# Nanobody design against a RelE/StbE family toxin

The target is a type II toxin-antitoxin system mRNA interferase toxin of the RelE/StbE family, from Desulfuromonadia.

Target sequence: MAWKVEISNIAERQIRKLDRPIQKRILDWLDDRIDGCKDPRHFGEPLKGDRAGLWRYRIGPYRILCELQDGRLVVLALNVGHRREIYSRKIKK

Starting nanobody, numbered sequentially along the chain: QVQLQESGGGLVMTGGSLRLSCAVSGRTSLLKIVAWFRQAPGKEREFVSGMDWNGGSTYSADSVKDRFTISRDKTKNTVYLQMNSLKPEDTAVYYCAADRMQDTSLIYLPDGYEYWGQGTQVTVSS

The predicted pose of the binder on its target:
Amino acid sequence: MAWKVEISNIAERQIRKLDRPIQKRILDWLDDRIDGCKDPRHFGEPLKGDRAGLWRYRIGPYRILCELQDGRLVVLALNVGHRREIYSRKIKK
Amino acid sequence: QVQLQESGGGLVMTGGSLRLSCAVSGRTSLLKIVAWFRQAPGKEREFVSGMDWNGGSTYSADSVKDRFTISRDKTKNTVYLQMNSLKPEDTAVYYCAADRMQDTSLIYLPDGYEYWGQGTQVTVSS
């Protein structure tokens, strides 16, 4: 029972803005750790609060916010970005 | 991670047809685009035709767009280039290439592609 990784259009645009070495680092991590894995929850942690239901992976200073779709065995990357930036857009006071 | 292997090249007469194959293996889940390039002796590698890995758009150089068709067989992970109405100017080594990002500014350039095959020779004789 192997999971696959997919990248949303939003996450793709976010990755494209990063320098090529960083893009490769993130894509290699997803290919090496998540794609083909038996348990995608093993590598990351669930989010809380207003992002409850999502899952997070850490790659150096970068974060990947994902939806884990058990019915399809797909990890869908929704957002990718630096840890200081990836949470600020949805939290307005 | 991704390996590409071309086949199907050879010698063909002007006006003839040939189908190139590119076998794609390894970790393909993140591929976004696949393309054919060609390089004639003494010239730079040039874009021929490409397509989105998961369906959608195809792309072709103007010089081949009404003669060459790119397609993919998902069951075999094989990309094809059907070449019709071949001309001596089509003589080149043909390369399969692929990338995990689809940067529209780089679709037509070799620098936009991370993975490359070894190439297959196509020779079009008079």
């Amino acid at each position: 029972m192997a999971w696959k990784v997919e990248i949303s259009n939003i996450a793709e645009r976010q990755i494209r803005k990063l320098d090529r070495p960083i893009q490769k680092r993130i894509l290699d991590w997803l290919d090496d750790r998540i794609d083909g894995c038996k348990d995608p929850r093993h590598f990351g942690e669930p989010l809380k609060g207003d992002r409850a239901g999502l899952w997070r992976y850490r790659i150096g200073p970068y974060r990947i916010l994902c939806e884990l779709q058990d019915g399809r065995l797909v990890v869908l990357a929704l957002n990718v970005g630096h840890r200081r930036e990836i949470y600020s857009r949805k939290i307005k006071k | 991670q991704v390996q590409l292997q071309e086949s199907g090249g050879g010698l063909v007469m002007t006006g003839g047809s040939l189908r190139l194959s590119c076998a794609v293996s390894g970790r393909t889940s993140l591929l976004k685009i696949v393309a054919w390039f060609r390089q004639a002796p003494g010239k730079e590698r040039e874009f021929v035709s490409g397509m989105d890995w998961n369906g959608g758009s195809t792309y072709s150089a103007d010089s081949v767009k009404d003669r060459f068709t790119i397609s993919r067989d998902k069951t075999k992970n094989t990309v094809y280039l059907q070449m019709n109405s071949l001309k001596p100017e089509d003589t080149a080594v043909y390369y399969c290439a692929a990338d995990r990002m689809q940067d529209t500014s780089l679709i037509y350039l070799p620098d936009g592609y991370e993975y490359w095959g070894q190439g297959t020779q196509v020779t079009v004789s008079s």

All structures here are computed models, and every binding outcome is a prediction rather than a measurement.

Design 1. With Leu30 to Gln in CDR1, the nanobody is predicted to be a weaker binder than the incumbent, the best design so far. The leucine rests against the target's Val5, Ile7, Leu27 and Asp31, where a strand meets a helix. The variant cannot be placed reliably, perhaps because a polar amide suits this largely hydrophobic patch poorly.

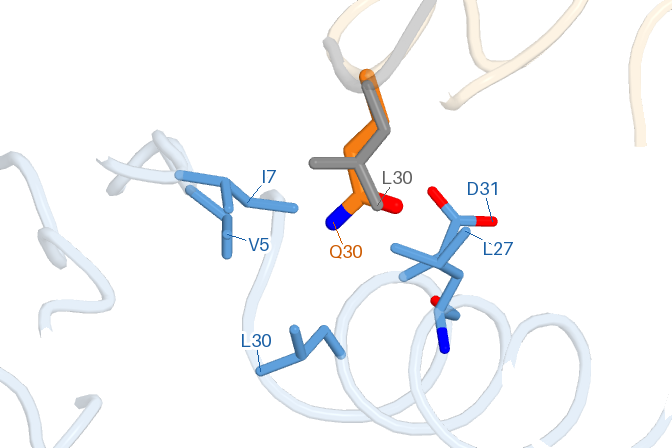
Leu30 to Gln near target Val5, Ile7, Leu27 and Asp31, with the old side chain gray, the new one orange and target residues blue. Throughout, dashed lines are the polar contacts of just the one model drawn; only those that persist from model to model count as bonds in the text.

Design 2. For Leu30 to Thr, the computed result is a loss in binding relative to the incumbent. The binding mode is again uncertain. Threonine is shorter and more polar than leucine, and probably covers the same patch less well.

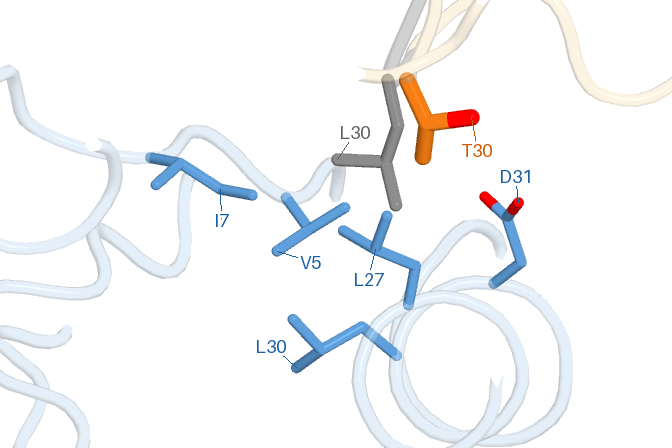
Leu30 to Thr, laid onto the earlier design's pose, near target Val5, Ile7, Leu27 and Asp31.

Design 3. Asp103 to Asn, in CDR3, gives a firmer predicted hold on the target and becomes the incumbent. The mutation removes a negative charge, but neither side chain touches the target consistently, so the contacts do not explain the gain.

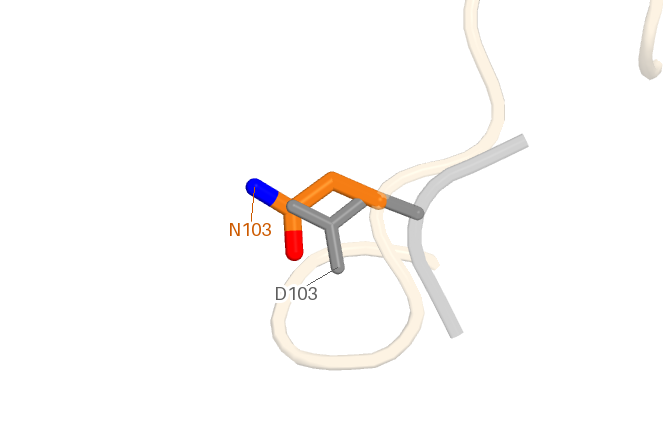
Asp103 to Asn, with no target residue close enough to draw.

Design 4. With Asp99 to Glu in CDR3, the nanobody is expected to bind about as avidly as the incumbent. Either acid forms a salt bridge with target Arg20, which seems to accommodate the extra length, though the binder's Leu30 loses contact with target Leu27. Asp99 stays.

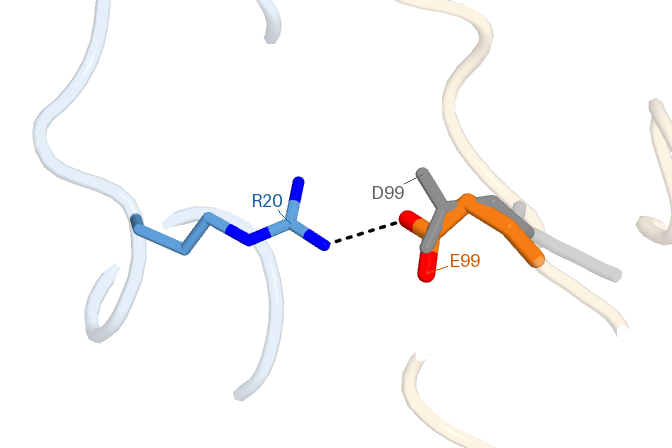
Asp99 to Glu beside target Arg20.

Design 5. Arg100 to Trp, in CDR3, makes a much weaker binder in the prediction. The arginine lies against target Leu27 and forms salt bridges with Asp28 and Asp31 on the same helix, despite the like charge of nearby Lys24. Tryptophan cannot pair with those acids, a likely reason why no dependable complex emerges.

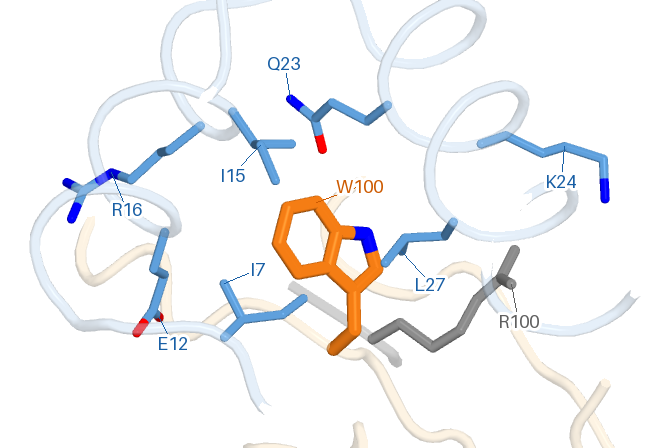
Arg100 to Trp among target Ile15, Arg16, Gln23, Lys24 and Leu27.

Design 6. For Met101 to Asp, also in CDR3, the modeled result is a large loss in binding. Methionine nestles among the target's helical residues Glu12, Ile15, Arg16 and Leu27, whereas the variant's position is unresolved. Pushing a carboxylate against Ile15 and Leu27, close to acidic Glu12, is probably costly.

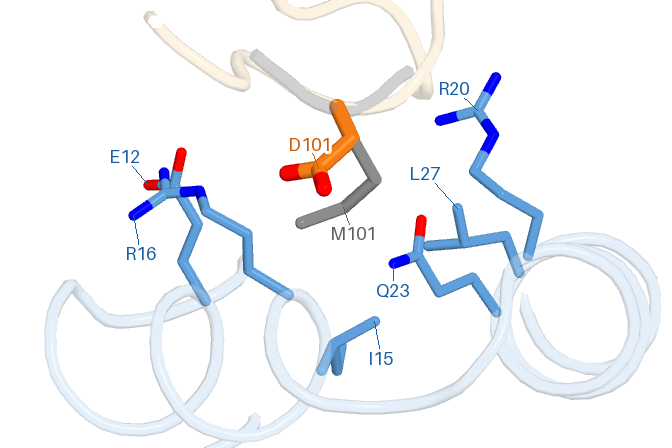
Met101 to Asp, laid onto the earlier design's pose, near target Glu12, Ile15, Arg16 and Leu27.

Design 7. Judged against the incumbent, Lys32 to Asn in CDR1 loosens the predicted hold. Lysine lies along target Glu12 and forms a salt bridge with it, while the shorter, neutral asparagine only grazes Glu12 and Arg16. The bridge from binder Asp99 to target Arg20 also disappears, so the cost may extend beyond the mutated site.

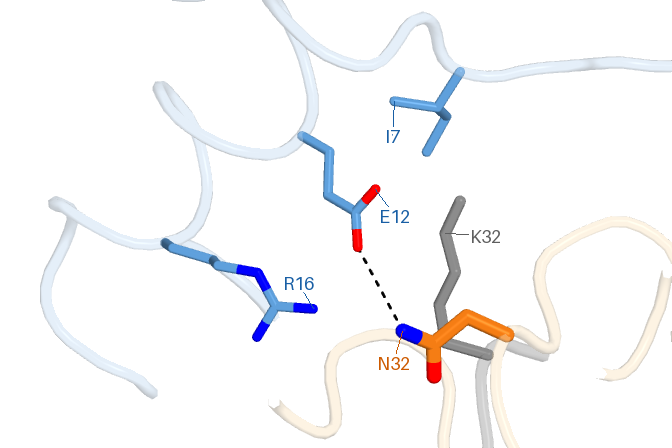
Lys32 to Asn near target Ile7, Glu12 and Arg16.

Design 8. A binder combining Asp99 to Glu, Met101 to Phe and Gly112 to Asp, all in CDR3, is expected to bind far less avidly than the incumbent. It yields no trustworthy arrangement. Glu99 is tolerated alone, which casts suspicion on the rigid ring replacing methionine or the acid replacing a glycine that skims target Arg20, but their effects are not separated.

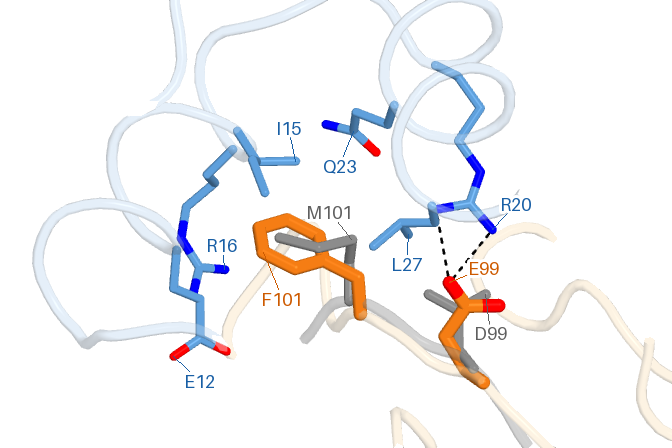
Met101 to Phe and Asp99 to Glu near target Glu12, Ile15, Arg16, Arg20 and Leu27.

Design 9. Asp111 to Glu, in CDR3, is predicted to be about as effective a binder as the incumbent. Aspartate only brushes target Arg20, and glutamate makes no lasting contact. There seems to be little to lose at this peripheral position, and the mutation is not kept.

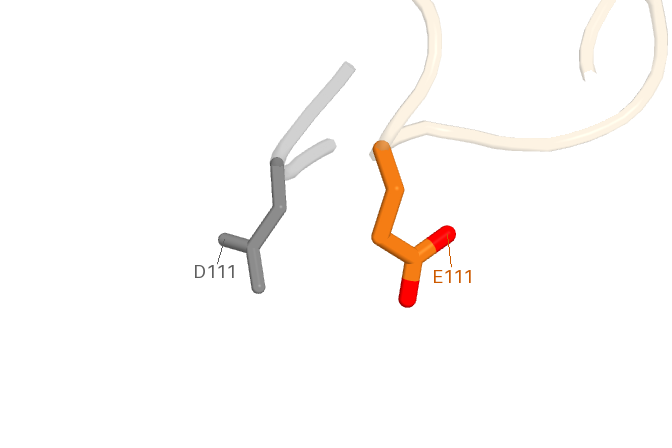
Asp111 to Glu, with no target residue within drawing range.

Design 10. For the binder's Leu30 to Phe, the computed result is a loss relative to the incumbent. The ring keeps contact with target Val5, Leu27 and Asp31, but trades Ile7 for the target's own Leu30. Target Asp31 gains a contact with binder Gln1 and switches its salt bridge from Arg100 to Arg27, while binder Met101 leaves target Arg16. The extra bulk apparently shifts the interface, so hydrophobicity alone seems insufficient here.

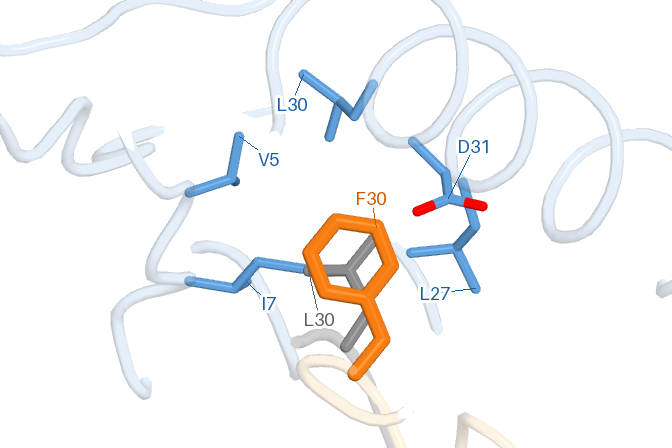
Binder Leu30 to Phe near target Val5, Ile7, Leu27, Leu30 and Asp31.

Design 11. With Met101 to Ala, the modeled hold on the target is looser than the incumbent's. Methionine's close packing gives way to glancing contacts with target Glu12, Ile15, Arg16, Gln23 and Leu27. A methyl group is probably too small for the site, though it costs less than aspartate.

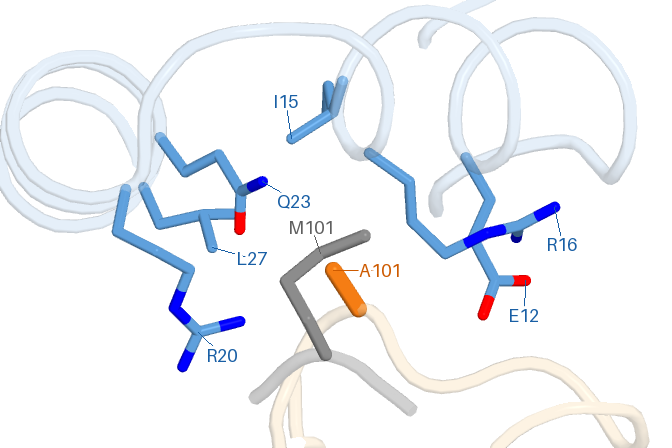
Met101 to Ala among target Glu12, Ile15, Arg16, Gln23 and Leu27.

Design 12. Ser29 to Asn in CDR1, together with Arg100 to Tyr and Met101 to Leu, is predicted to bind much less avidly than the incumbent. Ser29 hydrogen-bonds to Asp35 in a target loop, but the variant's contacts cannot be assigned with confidence. Losing the Arg100 salt bridges could account for the drop, so it says little about Asn29 or Leu101 individually.

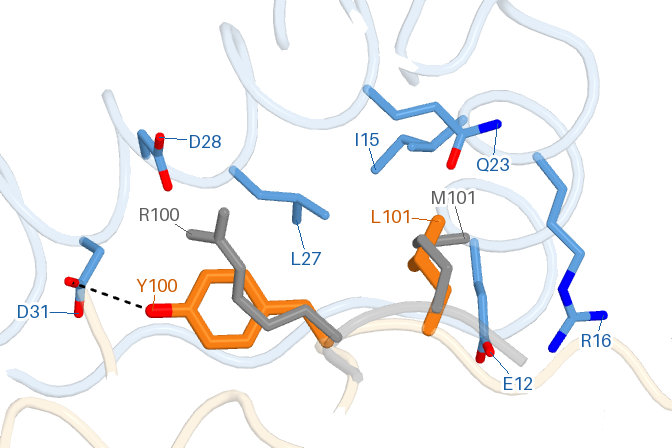
Met101 to Leu and Arg100 to Tyr near target Ile15, Arg16, Leu27, Asp28 and Asp31.

Design 13. As a variant of the incumbent, Arg100 to Ser is a far weaker predicted binder. Its placement on the target is undetermined. Since small serine and bulky tryptophan both fare badly, the likely requirement is a long, positive side chain that reaches target Asp28 and Asp31.

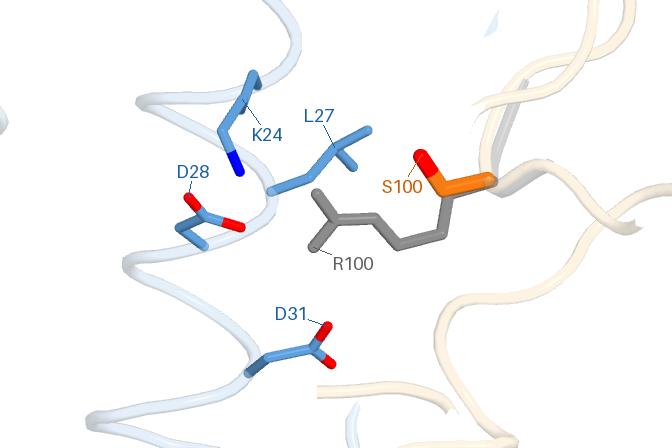
Arg100 to Ser, laid onto the earlier design's pose, near target Lys24, Leu27, Asp28 and Asp31.

Design 14. For Met101 to Val, the computed result is a gain in binding, and this variant becomes the incumbent. Valine gives up methionine's packing with target Glu12, Ile15 and Leu27, keeps Arg16 and adds Gln23. Binder Asn103 now hydrogen-bonds to Gln23 as well. A compact, branched side chain may let the loop settle better while supplying nonpolar surface that alanine lacks.

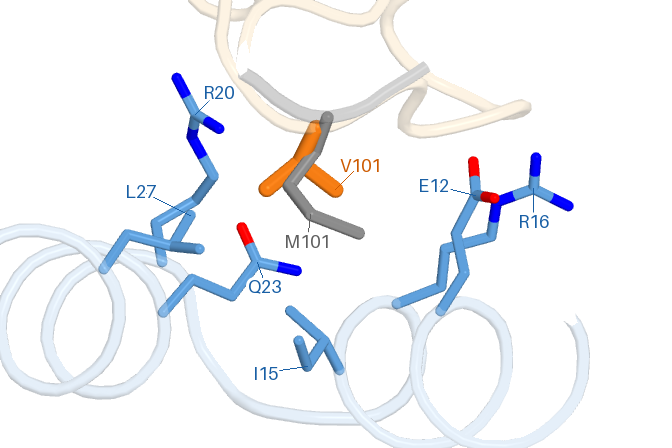
Met101 to Val among target Ile15, Arg16, Gln23 and Leu27.

Design 15. Ser29 to Gln, Ser57 to Thr in CDR2 and Gln102 to Trp in CDR3 together make the predicted hold firmer, and all are carried forward. In the incumbent, Ser29 has only fleeting contact with target Lys4, Val5 and Asp35. The longer glutamine lies against Lys4 and Asp35 and hydrogen-bonds to the backbone of Val5 in the strand. Position 57 makes no regular contact before or after, and position 102 keeps its backbone hydrogen bond to target Arg16. Gln29 is a plausible source of the gain, but is not tested alone.

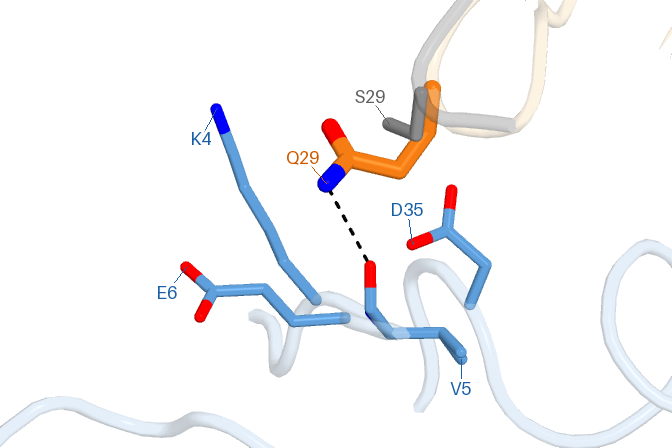
Ser29 to Gln near target Lys4, Val5, Glu6 and Asp35.

Design 16. The binder with Arg27 to Phe and Leu30 to Ile in CDR1, plus Asp99 to Asn, is expected to bind far less avidly than the incumbent. No convincing complex forms in the model. The mutations remove the side chain that hydrogen-bonds to the backbone of target Asp31, reshape the one against Val5 and Ile7, and neutralize the partner of Arg20. Any of these could contribute.

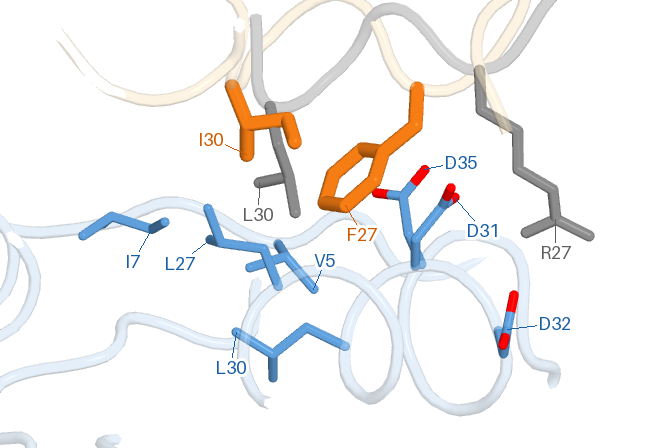
Arg27 to Phe and Leu30 to Ile near target Val5, Ile7, Leu27, Asp31 and Asp35.

The best overall is design 15, which carries Ser29 to Gln, Ser57 to Thr, Met101 to Val, Gln102 to Trp and Asp103 to Asn. It has a confidently modeled interface and is predicted to bind far better than the starting nanobody.

Final sequence: QVQLQESGGGLVMTGGSLRLSCAVSGRTQLLKIVAWFRQAPGKEREFVSGMDWNGGTTYSADSVKDRFTISRDKTKNTVYLQMNSLKPEDTAVYYCAADRVWNTSLIYLPDGYEYWGQGTQVTVSS

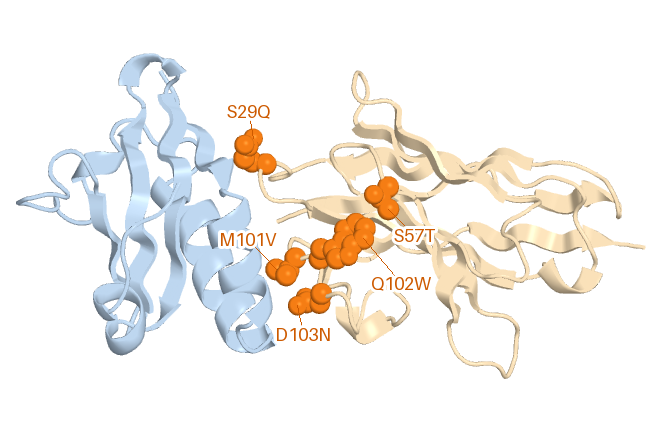
The final complex, with the target pale blue, the binder pale orange and side chains that differ from the start as orange spheres.

For this target, the predictions favor an interface carried by CDR1 and CDR3, with nonpolar packing flanked by matched charges. On the binder, they favor Arg100 against the target's Asp28 and Asp31, Lys32 against Glu12, and either acid at 99 against Arg20. Binder position 30 does best with leucine on the Val5 and Ile7 patch, and position 101 with a compact hydrophobic residue, valine, beside target Arg16 and Gln23. The best model also has hydrogen bonds from binder Arg27, Gln29, Trp102 and Asn103, though their individual worth is not established.

The predictions argue against neutral replacements for Arg100 or Lys32, polar or bulky aromatic residues at binder position 30, and an acid or a side chain as small as alanine at 101.